Mutating a minibinder against an enterococcal LytTR-type protein

The binder covered a surface made of the target's N-terminal stretch, several helices and an exposed strand. The target was an HTH LytTR-type domain-containing protein from Enterococcus, possibly just one domain of it. All structures were computer models, and binding effects were predicted from them rather than measured.

Target sequence: MRIKFGIDNHIAQDTVKVTAHSSCEKTWGRIKEAILTTEQTIVVIDAKTNKKVSRLLSDVSSIESKEQMCHVVFTSNERYLLAVRLKIVEKQFTSYGFVRINISTLVNRSFIKAFRSTDNARVEIEMKNGSKFIVNRHYVKKFKEMWV

Starting binder, 75 residues: DKVLRIIFRDGKPTMRAIVTVELEDGEKRRYIVEIYKDPPSLSEATLAAIVTAAVLEANGGKPIKEFNLTFTRLN

Folding the sequences together gives this model.
Amino acid sequence: MRIKFGIDNHIAQDTVKVTAHSSCEKTWGRIKEAILTTEQTIVVIDAKTNKKVSRLLSDVSSIESKEQMCHVVFTSNERYLLAVRLKIVEKQFTSYGFVRINISTLVNRSFIKAFRSTDNARVEIEMKNGSKFIVNRHYVKKFKEMWV
Amino acid sequence: DKVLRIIFRDGKPTMRAIVTVELEDGEKRRYIVEIYKDPPSLSEATLAAIVTAAVLEANGGKPIKEFNLTFTRLN
Repeated sequence: MRIKFGIDNHIAQDTVKVTAHSSCEKTWGRIKEAILTTEQTIVVIDAKTNKKVSRLLSDVSSIESKEQMCHVVFTSNERYLLAVRLKIVEKQFTSYGFVRINISTLVNRSFIKAFRSTDNARVEIEMKNGSKFIVNRHYVKKFKEMWV
Repeated sequence: DKVLRIIFRDGKPTMRAIVTVELEDGEKRRYIVEIYKDPPSLSEATLAAIVTAAVLEANGGKPIKEFNLTFTRLN
């Protein structure tokens, strides 16, 4: 794939136009995901101060449901809170590359450093920040479909 | 090895990604992704997504058993 950037003063102000040849249709979803994630933010709660802070969604490594709250884990290994059920978070962020890997965990596929299929039809994931996860059997098919 | 290029602007390469893939049939592939003049404001996550999209396109939709991506910043 070749990507070229250019300035076009004939389009509306504050607009970015993205176009691709029809042969890119299989990869268009990934291209759109990458571009949209660049500007997207998430509002999370700093548990120490109880203050809401806005962080870049592209800096989130994983979102983990624990004790009726979601823990948002960043690439720095910092943890923040999100008072939304994981099912709702999954629905909101699936277009930004978040993938359900078990009943309690979403991972940002852009931060997967490596994955490996294992004996029991599971997948082991290593995140760029060193975190490791297992994709449970129920989720493996959908996980692998995102890597085709 | 297959070489892919991602060009943000003409000039020297500023980043390289090495992507290794083992297919379900046991075939191993190695992609060298040369990245030219990536913007400073571009997050590494966004760059990884673009690199992965390029590699998956070049890989032709074959099922993947193992995947590894490593970045190196060039001077």

Each mutant was built on the working design, the best so far, and compared with it.

The first mutant was T46D+L56K, in the binder's helix. T46 had touched target A34 and hydrogen-bonded to T38, while L56 lay against target R30 and W147. Following these mutations, the complex showed severely impaired predicted binding, with no reliable binding geometry. Lysine may have been ill suited to a spot beside a positive arginine.

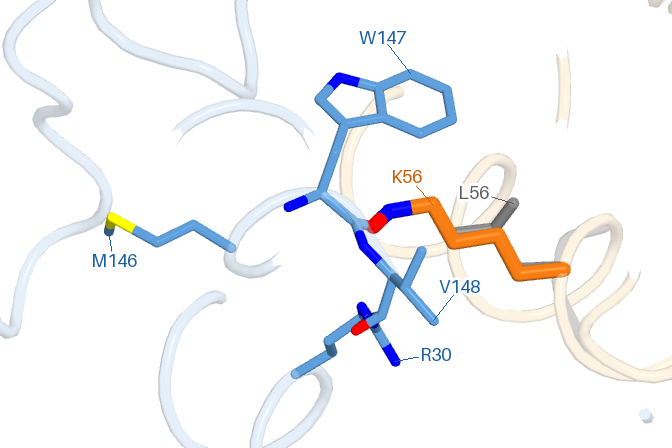
L56K near target R30 and W147, with the old side chain gray, the new one orange and target residues blue. Dashes in these pictures mark polar contacts in a single prediction; a bond that most other predictions lack is treated as absent in the text.

E44W+F67L changed helix residue E44, salt-bridged to target K128, and strand residue F67, which paired backbones with target F115 and contacted F115 and W147. With the working design as the baseline, predicted affinity fell steeply. The binder could not be placed reliably, though tryptophan could not have kept the salt bridge.

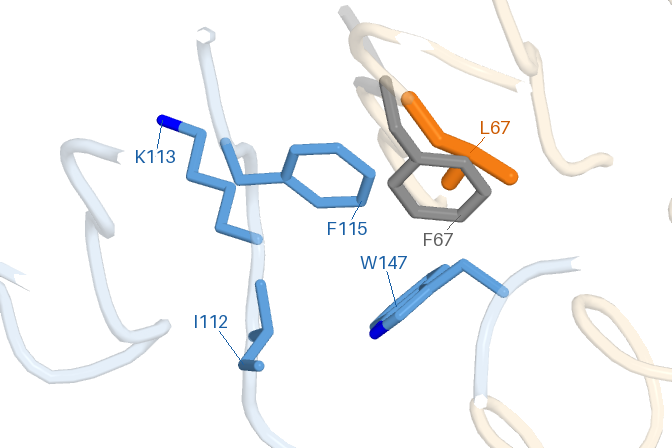
F67L overlaid on the earlier pose, near target F115 and W147.

I50E+I64Y replaced helix residue I50, which grazed target M1, I3 and A34, and loop residue I64, which rested on target F115. The pair seemed to hurt predicted binding badly, leaving no credible complex. A charge among nonpolar neighbours was one possible cause.

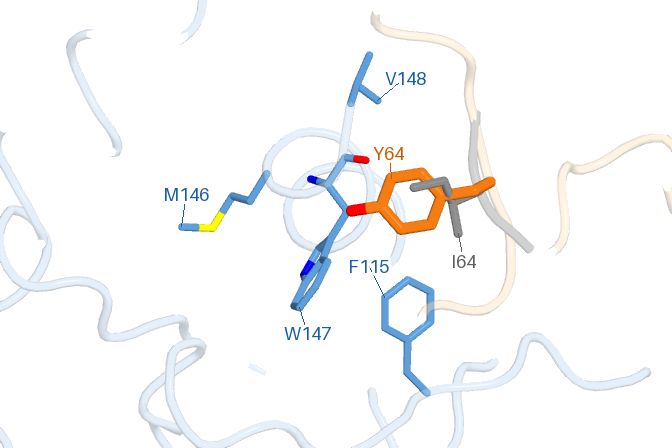
I64Y overlaid on the earlier pose, near target F115 and W147.

E44D+I64F revisited the partners of target K128 and F115. It was predicted to make a far poorer binder, of uncertain placement. Aspartate kept the charge with less reach, and phenylalanine stayed nonpolar with more bulk, so length or shape may have mattered.

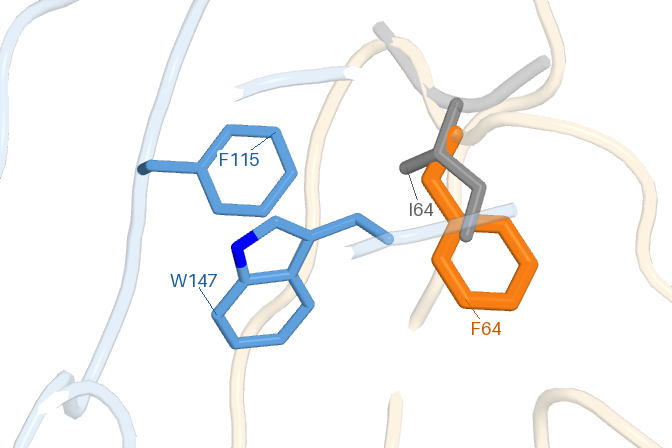
I64F overlaid on the earlier pose, beside target F115 and W147.

L56E+E57Y altered helix neighbours that touched target R30 and W147 (L56) and T27 (E57). The complex showed much weaker predicted binding and no dependable arrangement. Both charges had now fared badly at 56, hinting that W147 favored a nonpolar partner.

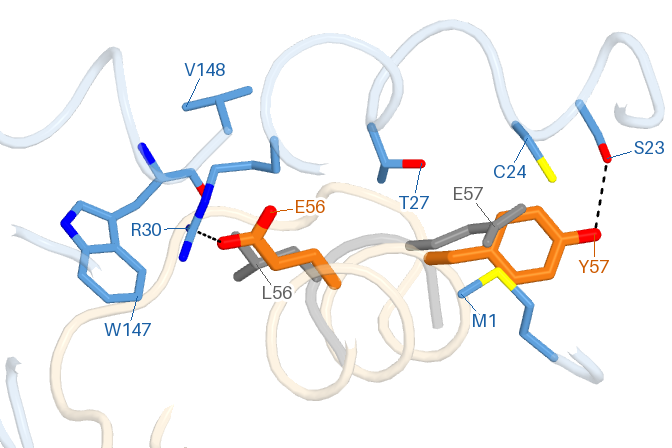
L56E and E57Y near target T27, R30 and W147.

A45M+T52L enlarged helix residues that sat against target S58 and F111 (A45) and W147 (T52). Computed affinity dropped far below baseline. No trustworthy structure emerged; perhaps the helix lay too close to the target for larger side chains.

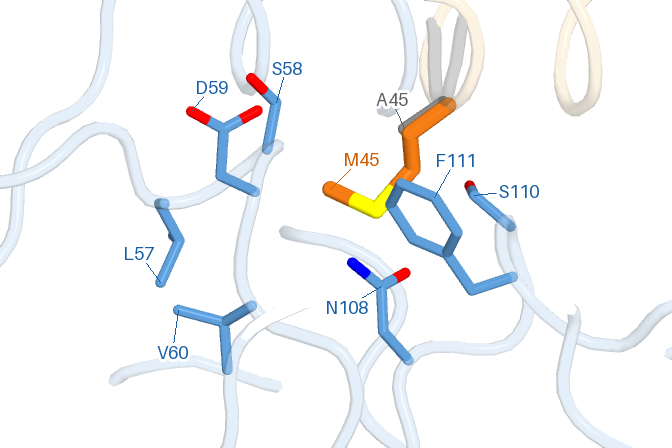
A45M overlaid on the earlier pose, near target S58 and F111.

I7W+F67L changed I7, a first-strand residue brushing target R2 through F5, along with the phenylalanine touching target F115 and W147. This appeared very harmful to predicted binding. Without a convincing complex, contacts offered no explanation.

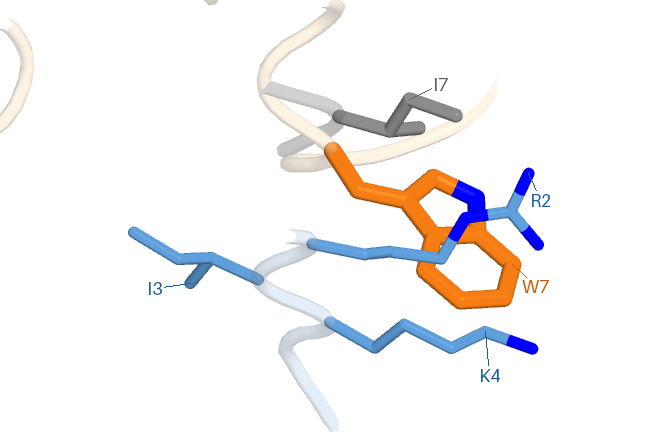
I7W overlaid on the earlier pose, near target R2, I3 and K4.

E57Q+K65E altered E57, against target T27, and strand residue K65, hydrogen-bonded through its backbone to target S117. The prediction was a much poorer binder, with no settled position. Glutamate could have made the same backbone bonds, so the cause remained unclear.

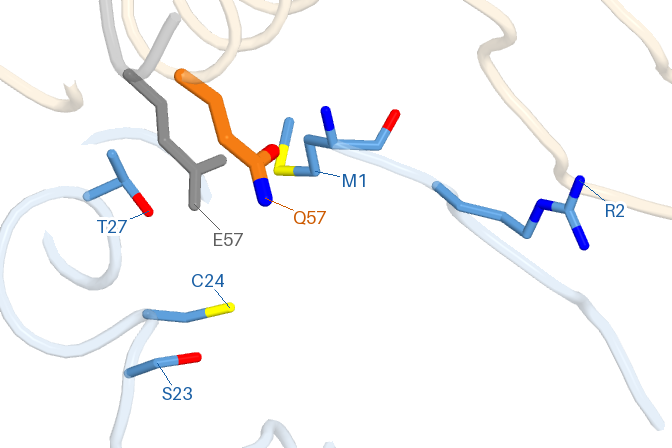
E57Q overlaid on the earlier pose, near target C24 and T27.

E24L+I50V replaced loop residue E24, salt-bridged to target K144, and shortened I50, at the fringe of target M1, I3 and A34. Modelled binding was heavily impaired, and placement was unreliable. Losing the charge pair was a plausible reason.

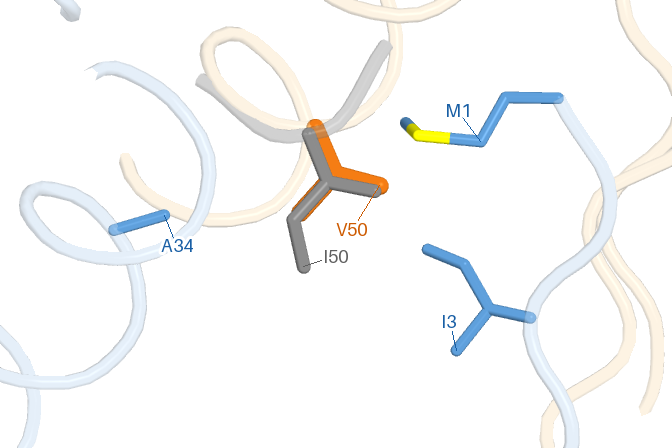
I50V overlaid on the earlier pose, near target M1, I3 and A34.

I7M+E66A changed the residue skimming the target's N-terminal stretch and strand residue E66, which leaned on target R116. Predicted affinity rose greatly, and this mutant became the working design. M7 formed a backbone hydrogen bond with target I3, A66 still touched R116, and binder E22 gained a salt bridge to that arginine. Trimming E66 may have let E22 reach it, although neither mutation was tried alone.

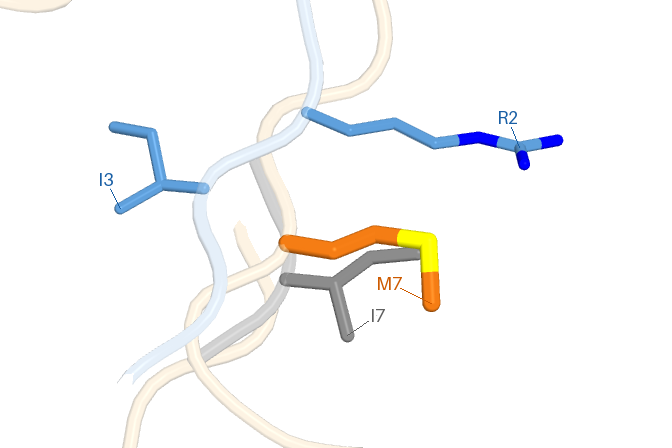
I7M beside target R2 and I3.

M7Q+F67L replaced M7, backbone-bonded to target I3, and F67, against target F115 and W147. The pair seemed roughly neutral for predicted binding and was not kept. Q7 retained the backbone bond and added contact and a hydrogen bond with target R2, while L67 preserved phenylalanine's contacts. Leucine thus looked tolerable here, casting suspicion on its earlier partners, although the background had changed.

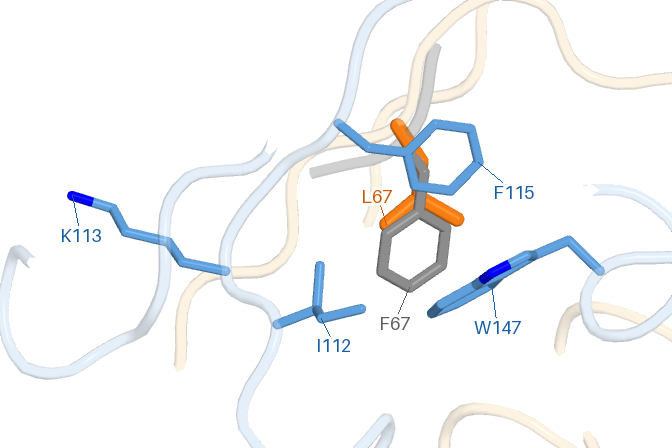
F67L beside target F115 and W147.

E22Q+I64E changed strand residue E22, paired with target R116, and I64, on target F115. The result was predicted to be a far weaker binder. No reliable complex was found; neutralizing the salt bridge or setting a charge against an aromatic ring could each have been responsible.

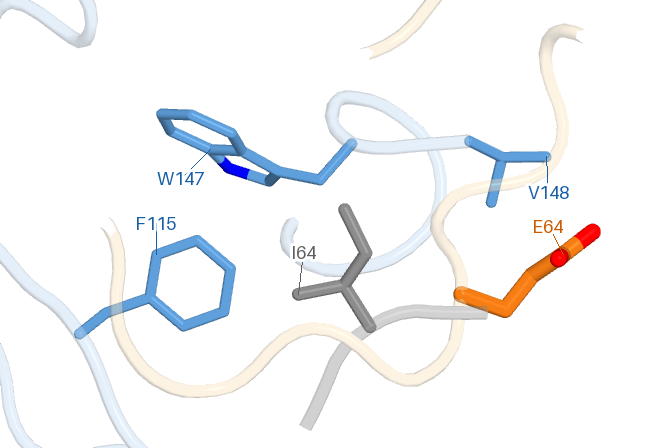
I64E overlaid on the earlier pose, near target F115 and W147.

I64A+F71W shrank the residue on target F115 and enlarged strand residue F71, which just reached target K128. The complex showed greatly impaired predicted binding. A64 only skimmed target F115 and K144, W71 remained marginal, and binder M7 picked up contact with target R2. Lost nonpolar contact at 64 was the likeliest explanation.

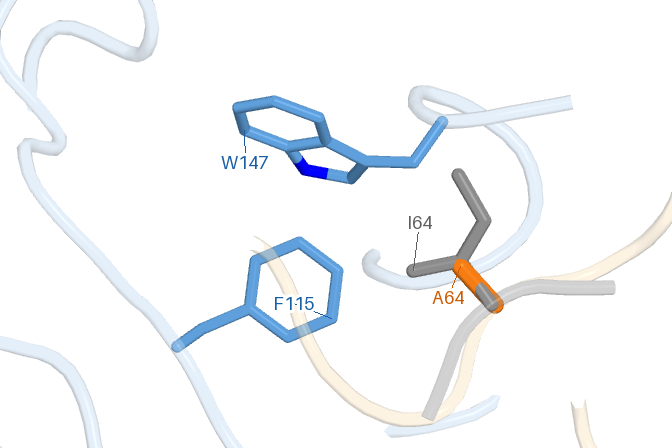
I64A beside target F115 and W147.

K65F+F71D replaced the residues bonded to target S117 and grazing K128, respectively. Expected affinity sank far below baseline, with no believable placement. The old contacts did not explain why, though disturbing the binder's own strand was conceivable.

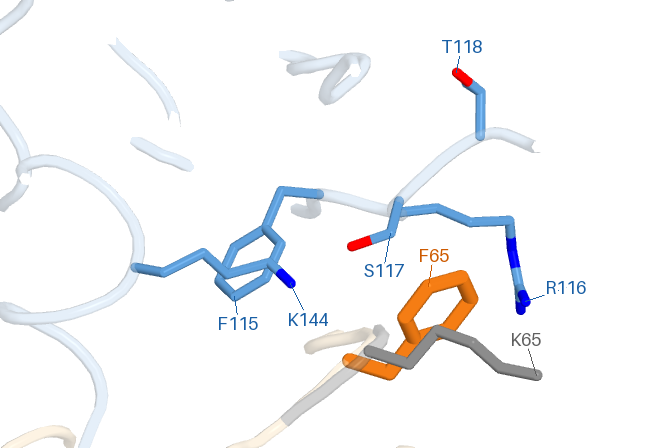
K65F overlaid on the earlier pose, near target R116 and S117.

I50K+F67L changed the isoleucine bordering target M1, I3 and A34 and the phenylalanine on target F115 and W147. It appeared to damage predicted binding severely, leaving the geometry unresolved. Because F67L had been tolerated in this background, I50K was the stronger suspect. Even valine had fared badly at 50, so isoleucine may have supported the binder's own fold.

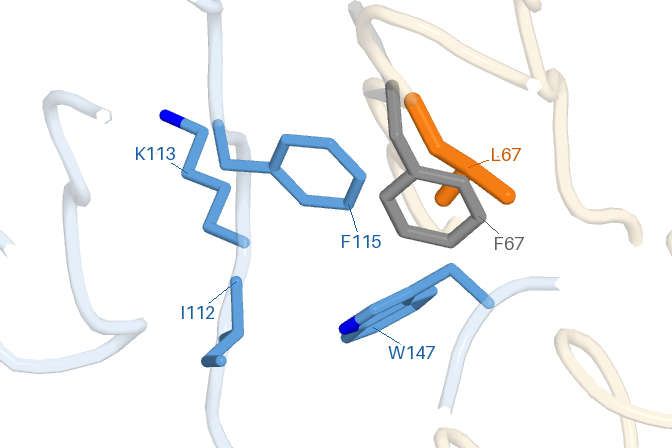
F67L overlaid on the earlier pose, near target F115 and W147.

M7Y+N68R replaced the backbone partner of target I3 and strand residue N68, which touched target A114. It was predicted to give a better binder and became the working design. Y7 bonded through its backbone to target M1 and I3 and lay against R2. R68 kept the A114 contact and formed a salt bridge with target E126, despite approaching the positive K113. Either the added backbone pairing or the charge pair could have helped.

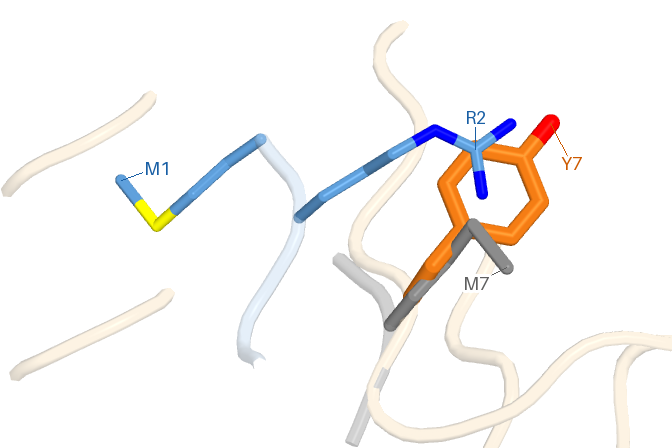
M7Y beside target M1 and R2.

A49N+L69K changed helix residue A49, by then only lightly touching target R30, A34 and S110, and strand residue L69, backbone-paired with target K113. The complex showed improved predicted binding, and both mutations were kept. N49 settled against target A34 and S110 and hydrogen-bonded to S110. K69 kept its backbone bond, while binder R5 lost one to target M1. Asparagine probably filled a gap beside a polar partner, though its share was not isolated.

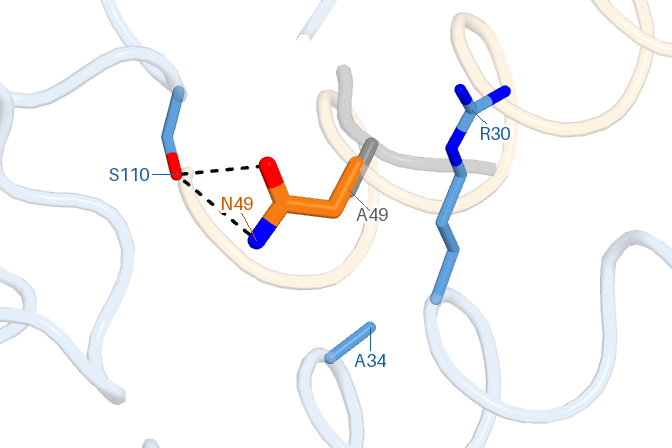
A49N near target R30, A34 and S110.

That mutant was the best overall. It carried I7Y+A49N+E66A+N68R+L69K and was predicted to bind far better than the start, with a confidently modelled interface.

Final binder: DKVLRIYFRDGKPTMRAIVTVELEDGEKRRYIVEIYKDPPSLSEATLANIVTAAVLEANGGKPIKAFRKTFTRLN

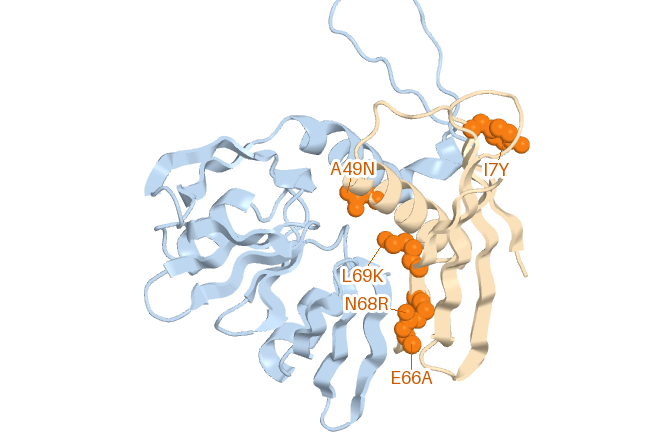
The final complex, with the target pale blue, the binder pale orange and side chains that differ from the start as orange spheres.

The predictions favored backbone pairing on two fronts: binder 65, 67 and 69 along target S117, F115 and K113, and binder 7 with target I3. Methionine, glutamine and tyrosine all maintained the latter bond. Target F115 and W147 favored nonpolar cover from binder L56, I64 and F67 (or leucine at 67), with T52 alongside. Around these, the favored design set binder E22, E24 and E44 against target R116, K144 and K128, and binder R68 against target E126. It also had alanine at 45 and 66, and asparagine at 49 facing target S110.

The predictions argued against removing or shortening those glutamates, placing charge at 50 or 56, enlarging 45 and 52, or replacing I64 or K65. Since mutations always came in pairs, each single-position preference remained an inference.